Researcher: The target is diadenosine tetraphosphate (Ap4A) hydrolase, and the site spans strands, neighbouring loops and one face of a helix. The binder is a nanobody.

Target sequence: MSRCIFCDIKDNPDNIVVQNELAFAIYDKHPVSKGHILVIPKRHFDSFFEATEEEIVRLYQLINECKKIIDEQFKPSGYNVGVNVGYDAGQTVFHLHIHLIPRYKGDTTHPIGSGIRHIKD

Starting nanobody: QVQLVESGGGVVQPGRSLRLSCAASGFTLGNFNMGWYRQAPGKQRELVAYIEGGGSSTRYADSVKGRFTISRDNSKNTMYLQMNSLKPEDTAVYYCARIIKGQGKQLYWGQGTQVTVSS

Structure prediction before any mutation:
């Protein structure tokens, strides 16, 4: 068995925010913003493109539940939702995790409409 | 809107049973860590029983192990507490709670239901 931090978290639920049959959610240990959540399939696989359709549905359902939690707790004004697939795209843990990043007025100096476009210099 | 509504409390004699219900709306109960808490007069609210979201793992306070059983019915979005062999010490207001972990424990409470065990 490889040592996978997300597989270890799945087996120790003290950090789990919410979960369903195929997916679980945790707060990011190094958040980009207040309330930054990772939504993660229970099955170990690396790439978004390897997910089954059922897994995508369950991940999406959990993202929506997490959004409700974050909306209530932190009241953000927007969100970035994304994945890093592959080492060159910045993936450092090779177990799929979807970032749900809440955004707040004044939390960046970038121009309006430039969010995802700024992931590369 | 998140809501939790407890029911099933009452006055019972020692040794008898009660079943509490917690109906949830505004979220999928089976996906969240859930618990039953109780607060006896003059005491702090304490966790009695816990059920893990997304599975069936449960935990109980030592004082109720073997007597109380937490369960849920996802089709009814409802959690239950079966309380057997009730003792006067179980007298309390019982609350269901949605439990969110990871950045400190965050609890969303129901209104509570009174359980009184007395002869």
């Amino acid at each position: 068995m490889s040592r996978c931090i997300f597989c270890d978290i799945k087996d120790n639920p003290d950090n789990i925010v919410v979960q369903n049959e195929l997916a679980f959610a945790i707060y990011d240990k190094h958040p980009v913003s207040k309330g930054h959540i990772l939504v993660i399939p229970k099955r170990h696989f690396d790439s978004f493109f390897e997910a089954t359709e059922e897994e995508i549905v369950r991940l999406y359902q959990l993202i929506n539940e997490c959004k409700k939690i974050i909306d209530e707790q932190f009241k953000p004004s927007g969100y970035n939702v994304g994945v890093n697939v592959g080492y060159d795209a910045g993936q450092t843990v090779f177990h799929l995790h979807i970032h749900l990043i809440p955004r707040y007025k004044g939390d960046t100096t970038h121009p309006i409409g430039s969010g995802i476009r700024h992931i590369k210099d | 809107q998140v809501q939790l509504v407890e029911s099933g409390g009452g006055v019972v004699q020692p040794g008898r049973s009660l079943r509490l219900s917690c109906a949830a709306s505004g979220f999928t109960l089976g996906n969240f860590n859930m618990g039953w808490y109780r607060q006896a007069p003059g005491k702090q609210r304490e966790l009695v029983a816990y059920i893990e979201g997304g599975g069936s793992s449960t935990r109980y306070a030592d004082s109720v192990k073997g007597r109380f059983t937490i369960s849920r019915d996802n089709s009814k979005n409802t959690m239950y507490l079966q309380m057997n062999s009730l003792k006067p010490e179980d007298t309390a207001v019982y609350y269901c709670a949605r439990i969110i972990k990871g950045q400190g424990k965050q609890l969303y409470w129901g209104q509570g239901t009174q359980v009184t065990v007395s002869s």

How do they meet?

Modeller: The structures and outcomes here all come from computation, with no laboratory measurement behind them. Numbering is sequential along each chain and follows no antibody scheme. Of the nanobody's three binding loops, CDR1 lies against target Val18, Gln19, Glu65 and Ile69. CDR2 meets target Pro13 and Gln19, while CDR3 reaches target Asp14, Tyr27, Glu72 and Gln73.

Researcher: The first round changes the nanobody's Gly54 to Phe and Lys105 to Leu. What happens?

Modeller: Gly54 in CDR2 only grazes target Gln19 and Lys42, and Lys105 in CDR3 has no lasting contact. Predicted binding is stronger, so this becomes the running best. Phe54 rests against target Gln19, Asn20 and Glu21, while Leu105 finds no partner in this pose. The ring plausibly covers surface that glycine leaves open, but neither edit is tested alone.

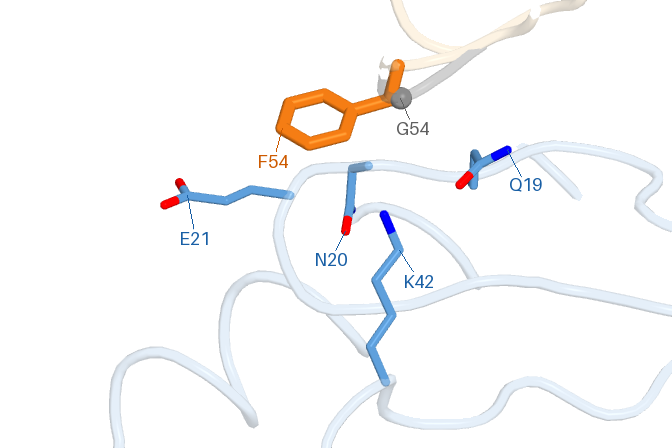
Gly54 to Phe beside target Gln19, Asn20, Glu21 and Lys42, with the old residue gray, the new one orange and the target's residues blue. These views use one predicted model apiece and draw its polar contacts as dashes; the text counts only contacts that most of the models share.

Researcher: What about Ile100 to Phe with Lys101 to Tyr?

Modeller: In CDR3, Ile100 sits against target Val17 and Ile69, and Lys101 against target Asp14. Predicted affinity falls sharply, and both edits are dropped. The nanobody has no reliable placement, so crowding by the two rings is only a guess.

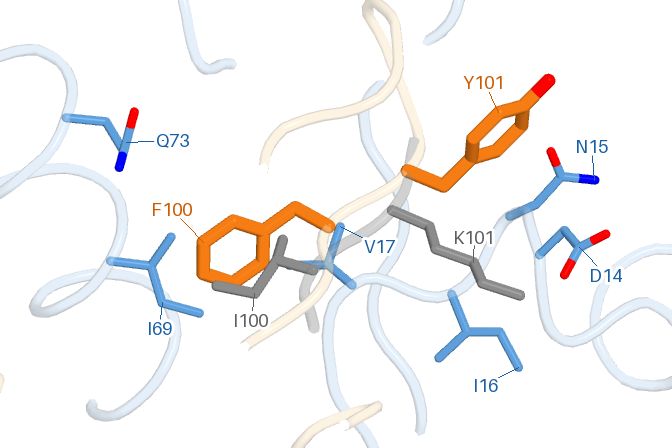
Ile100 to Phe and Lys101 to Tyr, near target Asp14, Val17 and Ile69.

Researcher: And Asn31 to Thr with Gly53 to Asp?

Modeller: Asn31 in CDR1 makes a backbone-to-backbone hydrogen bond with target Gln19 and touches target Asn20. The backbone of Gly53 in CDR2 also bonds to that glutamine. The pair is predicted to be very harmful, and no dependable pose emerges. Branching at one position or added bulk and charge at the other might disturb this close approach.

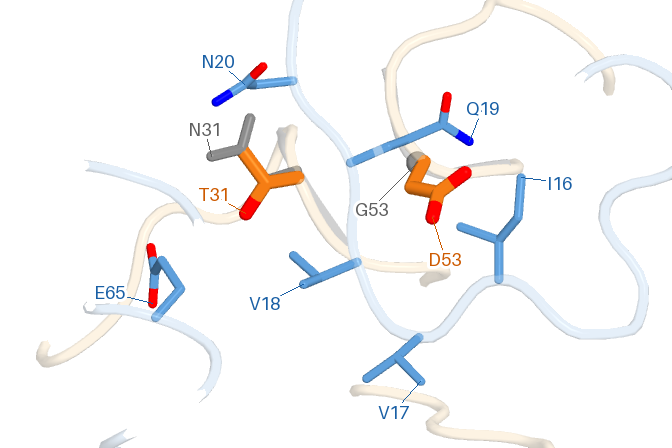
Asn31 to Thr and Gly53 to Asp, laid onto the earlier pose near target Val18, Gln19 and Asn20.

Researcher: How does Lys101 to Phe fare alone?

Modeller: It replaces the lysine lying against target Asp14, and the modelled interaction gets weaker. Phe101 contacts target Pro13 and Asp14, and binder Asn33 gains a bond to that proline's backbone, but binder Thr28 loses its backbone bond to target Glu65. A positive side chain probably suits this acidic spot better than a hydrophobic ring, and Lys101 stays.

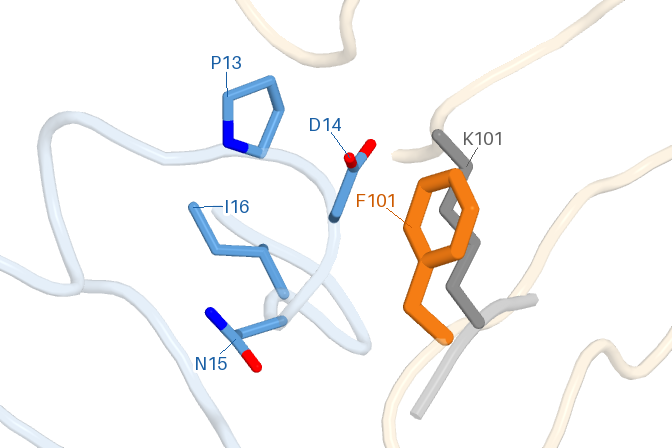
Lys101 to Phe beside target Pro13, Asp14, Asn15 and Ile16.

Researcher: What does Asn33 to Asp do?

Modeller: Asn33 in CDR1 lightly brushes target Ile16 in the running best. Predicted binding is about the same, and the edit is not kept. Asp33 has no stable contact. Binder Asn31 and Lys101 gain hydrogen bonds to target Glu65 and Pro13 respectively, while binder Phe32 loses contact with that glutamate, so the shifts may cancel.

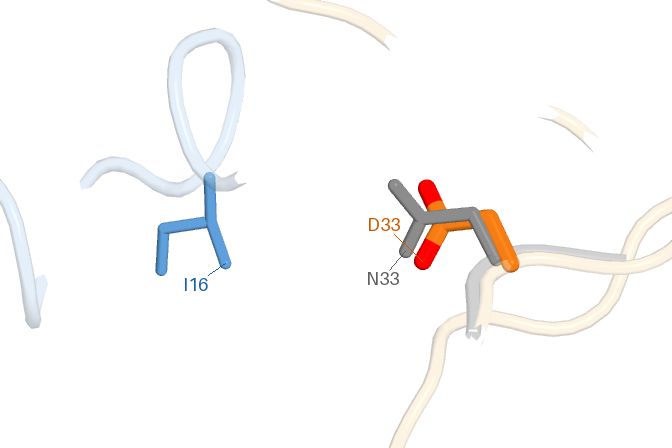
Asn33 to Asp beside target Ile16.

Researcher: The next round pairs Phe27 to His with Gly102 to Arg.

Modeller: Phe27 in CDR1 skims target Glu65, and Gly102 in CDR3 skims target Asp14, Asn15 and Tyr27. The predicted effect is strongly negative, with no trustworthy pose. Such faint contacts do not explain the loss, though either old residue could be supporting its loop's shape.

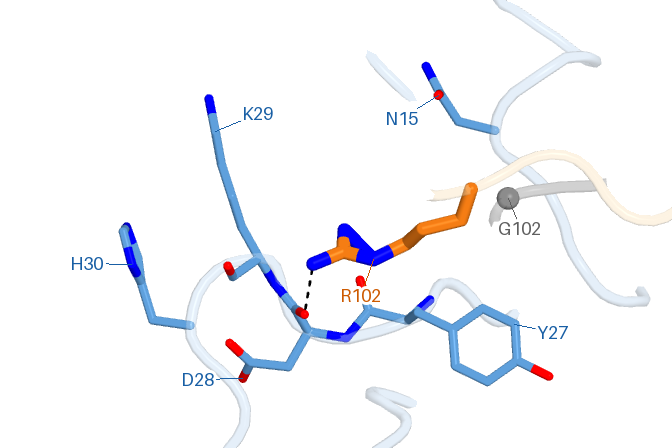
Gly102 to Arg near target Asn15, Tyr27 and Asp28.

Researcher: What if Phe54 goes back to Gly, along with Gln103 to Leu?

Modeller: Phe54 covers target Gln19, Asn20 and Glu21, and Gln103 in CDR3 leans on target Tyr27. Predicted affinity is essentially unchanged, so Phe54 and Gln103 remain. Gly54 gives up most of the ring's contact, but Leu103 touches target Tyr27 and Phe74, and binder Lys101 forms a salt bridge with target Asp14. These gains may offset the missing ring.

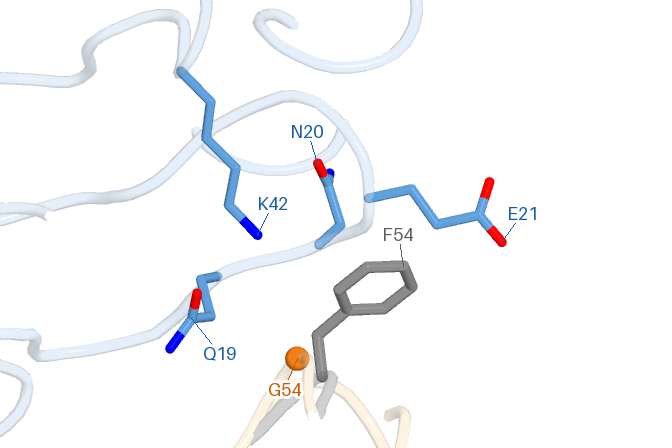
Phe54 to Gly beside target Gln19, Asn20, Glu21 and Lys42.

Researcher: How about Asn31 to Ile with Phe32 to Pro, both in CDR1?

Modeller: Asn31 pairs with the backbone of target Gln19, and Phe32 nestles among target Val18, Glu65 and Ile69. Predicted binding is far weaker, and the pose is uncertain. Proline removes the aromatic ring and constrains the backbone beside that pairing, a plausible cause, although isoleucine may contribute.

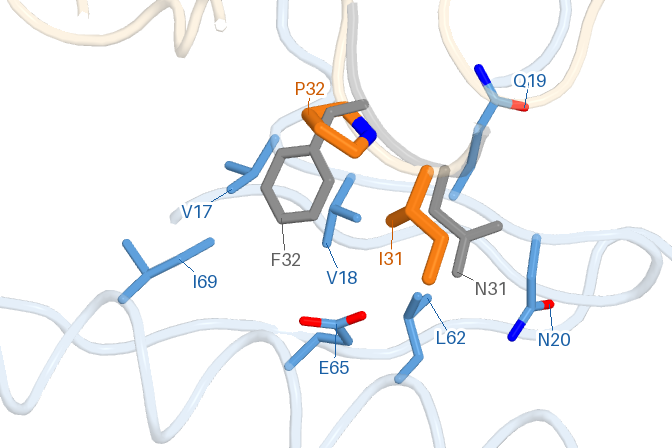
Asn31 to Ile and Phe32 to Pro, laid onto the earlier pose near target Val18, Gln19, Glu65 and Ile69.

Researcher: What comes of Glu52 to Gln?

Modeller: Glu52 in CDR2 rests on target Pro13. Predicted affinity rises, making this the running best. Gln52 keeps that contact and hydrogen-bonds to target Asp14, as does binder Tyr50. Binder Asn33 gains bonds to the backbone of target Pro13 and Asp14. Removing a negative charge near an aspartate likely lets these loops settle together. That appears to outweigh losing binder Thr28's bonds to target Glu65 and binder Arg98's salt bridge with target Glu72.

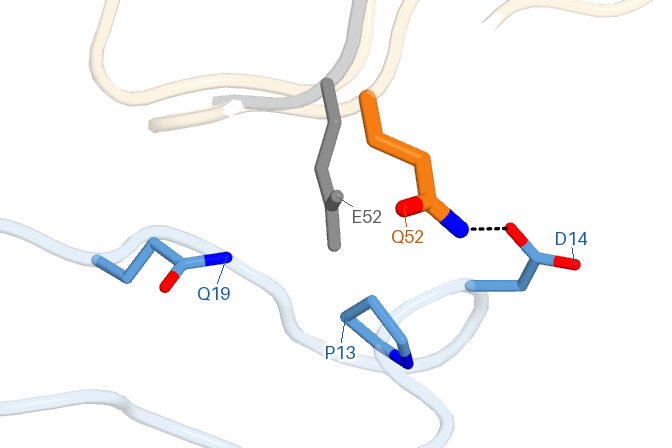
Glu52 to Gln beside target Pro13, Asp14 and Gln19.

Researcher: And Phe32 to Tyr with Ser56 to Gly?

Modeller: Phe32 now touches target Val18 and Ile69, while Ser56 in CDR2 has no regular partner. The modelled interaction gets stronger, and both edits carry forward. Tyr32 keeps the hydrophobic contacts and adds packing and a hydrogen bond with target Glu65. Binder Gln103 gains a bond to target Gly35's backbone, while binder Gly53 loses its bond to target Gln19. The new hydroxyl is the likeliest explanation, though it is not isolated from Gly56.

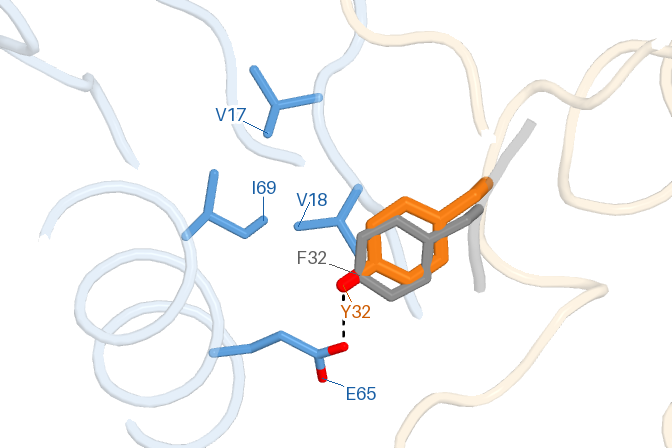
Phe32 to Tyr among target Val17, Val18, Glu65 and Ile69.

Researcher: What follows from Tyr50 to Asp?

Modeller: Tyr50 in CDR2 lies against target Asp14 and hydrogen-bonds to it. Predicted affinity falls steeply, so tyrosine stays. Asp50 makes no lasting contact, and among other shifts, binder Asn33 loses its bonds to target Pro13 and Asp14. The shorter, acidic side chain probably cannot reach the target's aspartate and may repel it.

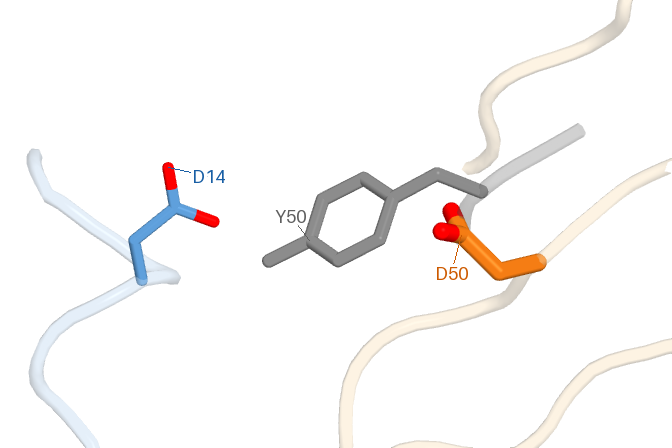
Tyr50 to Asp with target Asp14.

Researcher: The next round has Gly53 to Ser and Tyr108 to Asn.

Modeller: Gly53 now only grazes target Gln19, and Tyr108 in CDR3 brushes target Glu72 and Gln73. The pair is predicted to be harmless but brings no clear gain, so the running best stands. Ser53 touches and hydrogen-bonds to target Gln19, while Asn108 has no stable contact. There seems to be room for a small, neutral side chain at binder position 53.

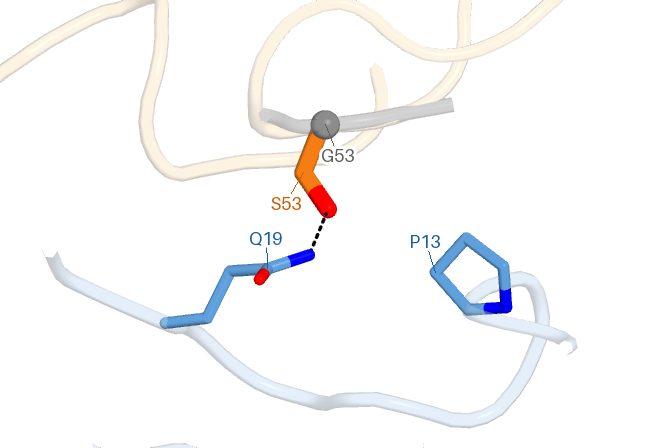
Gly53 to Ser beside target Pro13 and Gln19.

Researcher: What about Tyr32 to Gln with Lys101 to Asn?

Modeller: Tyr32 sits on target Val18 and Ile69 and bonds to target Glu65. Lys101 now just skims target Asp14, Asn15, Val17 and Tyr27. The modelled interaction gets much weaker, leaving no credible pose. Glutamine can hydrogen-bond but probably cannot replace the ring's broad surface, and losing the lysine's charge may also matter.

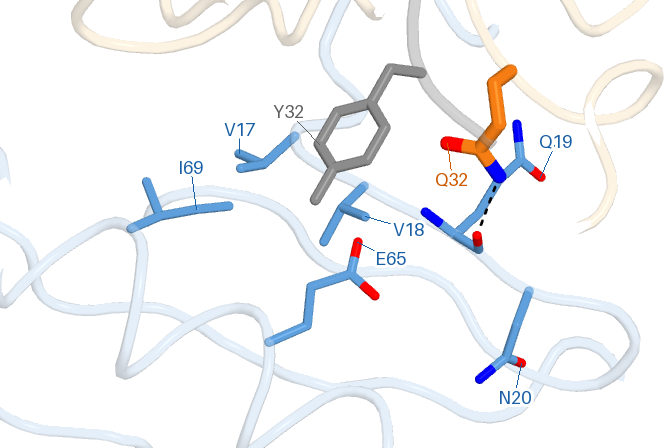
Tyr32 to Gln near target Val18, Glu65 and Ile69.

Researcher: And Tyr32 to Phe with Gln106 to Pro?

Modeller: Tyr32 has those same contacts, while Gln106 in CDR3 bonds to target Tyr27 and touches target Gln73. The predicted effect is heavily negative. Phe32 keeps the packing but loses the bond to target Glu65, Pro106 has no steady partner, and other CDR3 contacts rearrange. Earlier running bests carry Phe32, which casts suspicion on proline, but both edits could cost something.

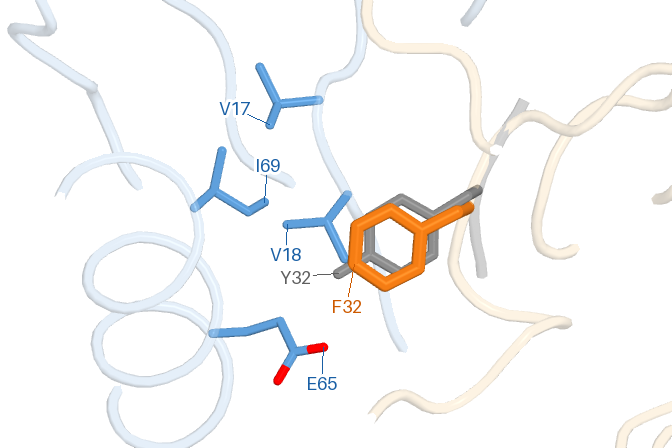
Tyr32 to Phe among target Val17, Val18, Glu65 and Ile69.

Researcher: How do Tyr32 to Asn and Ile100 to Val fare?

Modeller: Both old residues touch target Ile69, with Tyr32 also on target Val18 and Glu65, and Ile100 on target Val17. Predicted binding is much weaker, and the nanobody cannot be placed with confidence. Shrinking both side chains likely leaves this hydrophobic patch poorly covered.

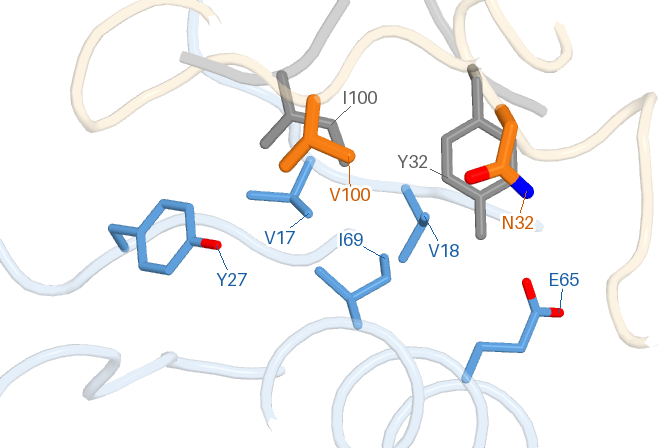
Tyr32 to Asn and Ile100 to Val near target Val17, Val18, Glu65 and Ile69.

Researcher: What happens with Gln103 to Asp and Gln106 to Pro?

Modeller: Both glutamines lie against target Tyr27. Gln106 hydrogen-bonds to it, and Gln103 to target Gly35's backbone. These edits are predicted to be severely harmful and are discarded. Neither new residue holds a contact. Proline may distort CDR3, since both rounds containing it fare badly, but it never appears alone.

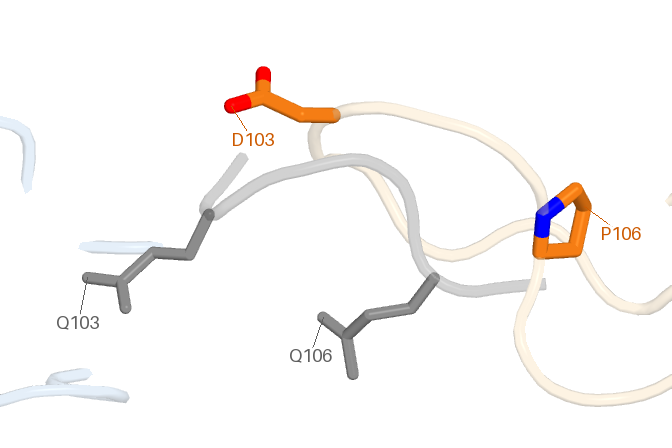
Gln103 to Asp and Gln106 to Pro, with the old binder laid onto the new pose and no target residue near enough to draw.

Researcher: And Leu107 to Asp with Tyr108 to Asn?

Modeller: At the end of CDR3, Leu107 has no consistent contact, and Tyr108 only brushes target Glu72 and Gln73. The predicted effect is positive, and both edits join the running best. Neither new residue engages the target steadily. Instead, binder Ile100's backbone bonds to target Tyr27, and binder Gln103 reaches target Pro31 and the backbone of target Asp28. In exchange, binder Ile100 leaves target Ile69, and binder Gln103 and Gln106 lose their earlier hydrogen bonds. The benefit may come indirectly, through the loop's shape.

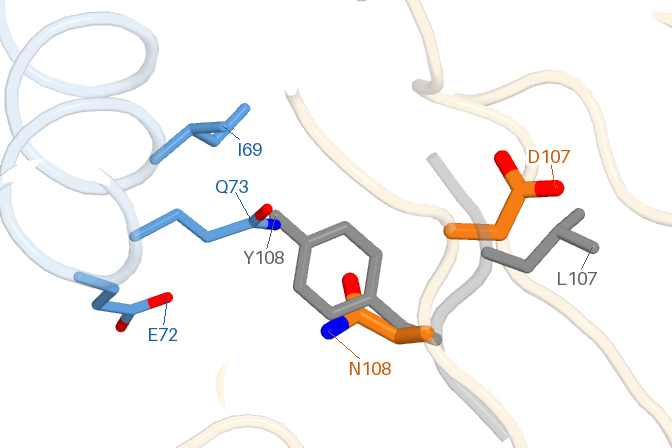
Leu107 to Asp and Tyr108 to Asn, with target Ile69, Glu72 and Gln73.

Researcher: What does Gln103 to Asn do?

Modeller: Gln103 touches target Tyr27, Pro31 and Gly35 and bonds to target Asp28's backbone. Predicted affinity holds roughly level, so glutamine stays. Asn103 still touches target Tyr27 and Pro31, and bonds to the backbone of target Asp28, Gly35 and His36. Either amide seems to fit, and extra hydrogen bonds need not bring a gain.

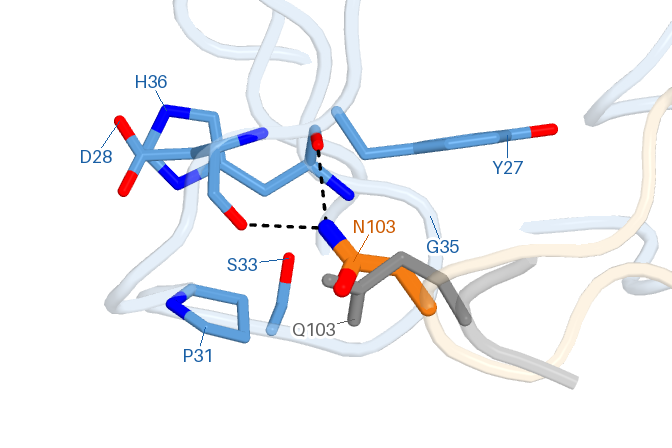
Gln103 to Asn among target Tyr27, Asp28, Pro31, Gly35 and His36.

Researcher: Which design is best overall?

Modeller: It combines Phe32 to Tyr, Glu52 to Gln, Gly54 to Phe, Ser56 to Gly, Lys105 to Leu, Leu107 to Asp and Tyr108 to Asn. Its predicted binding is far stronger than the starting design's, and its interface is modelled with confidence. Leu105, initially without a partner, now lies against target Tyr27, Ile69, Ile70, Gln73 and Phe74.

Final nanobody: QVQLVESGGGVVQPGRSLRLSCAASGFTLGNYNMGWYRQAPGKQRELVAYIQGFGGSTRYADSVKGRFTISRDNSKNTMYLQMNSLKPEDTAVYYCARIIKGQGLQDNWGQGTQVTVSS

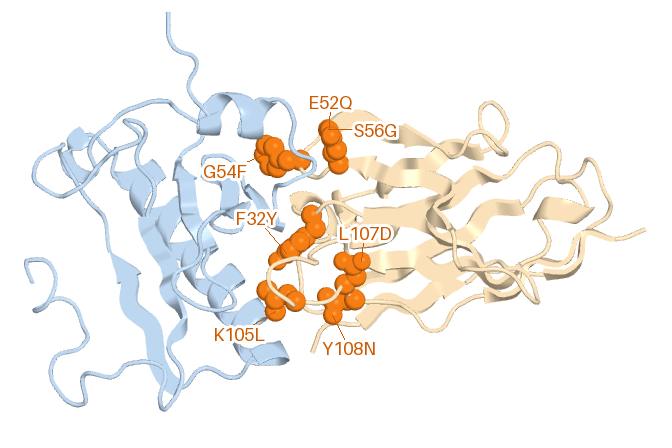
The whole final complex, with the target pale blue, the binder pale orange and side chains that differ from the start as orange spheres.

Researcher: So what does this target want from a binder?

Modeller: The predictions favor hydrophobic cover for the target's strand and helix, supplied by binder Tyr32, Ile100 and Leu105, with the tyrosine's hydroxyl reaching target Glu65. Around target Gln19, they favor backbone pairing through binder Asn31, a small neutral residue at 53 and possibly a ring at 54. Target Asp14 and its loop suit neutral or positive hydrogen-bond donors, here binder Asn33, Tyr50, Gln52 and the salt-bridging Arg59. An amide at binder position 103 fits the backbone around target Asp28, though leucine there also appears tolerated.

They argue against acidic side chains at binder positions 50 and 52 and a ring at 101. Less certainly, because those edits come in pairs, they also disfavor losing the ring at 32, resizing Ile100 and putting proline at 106.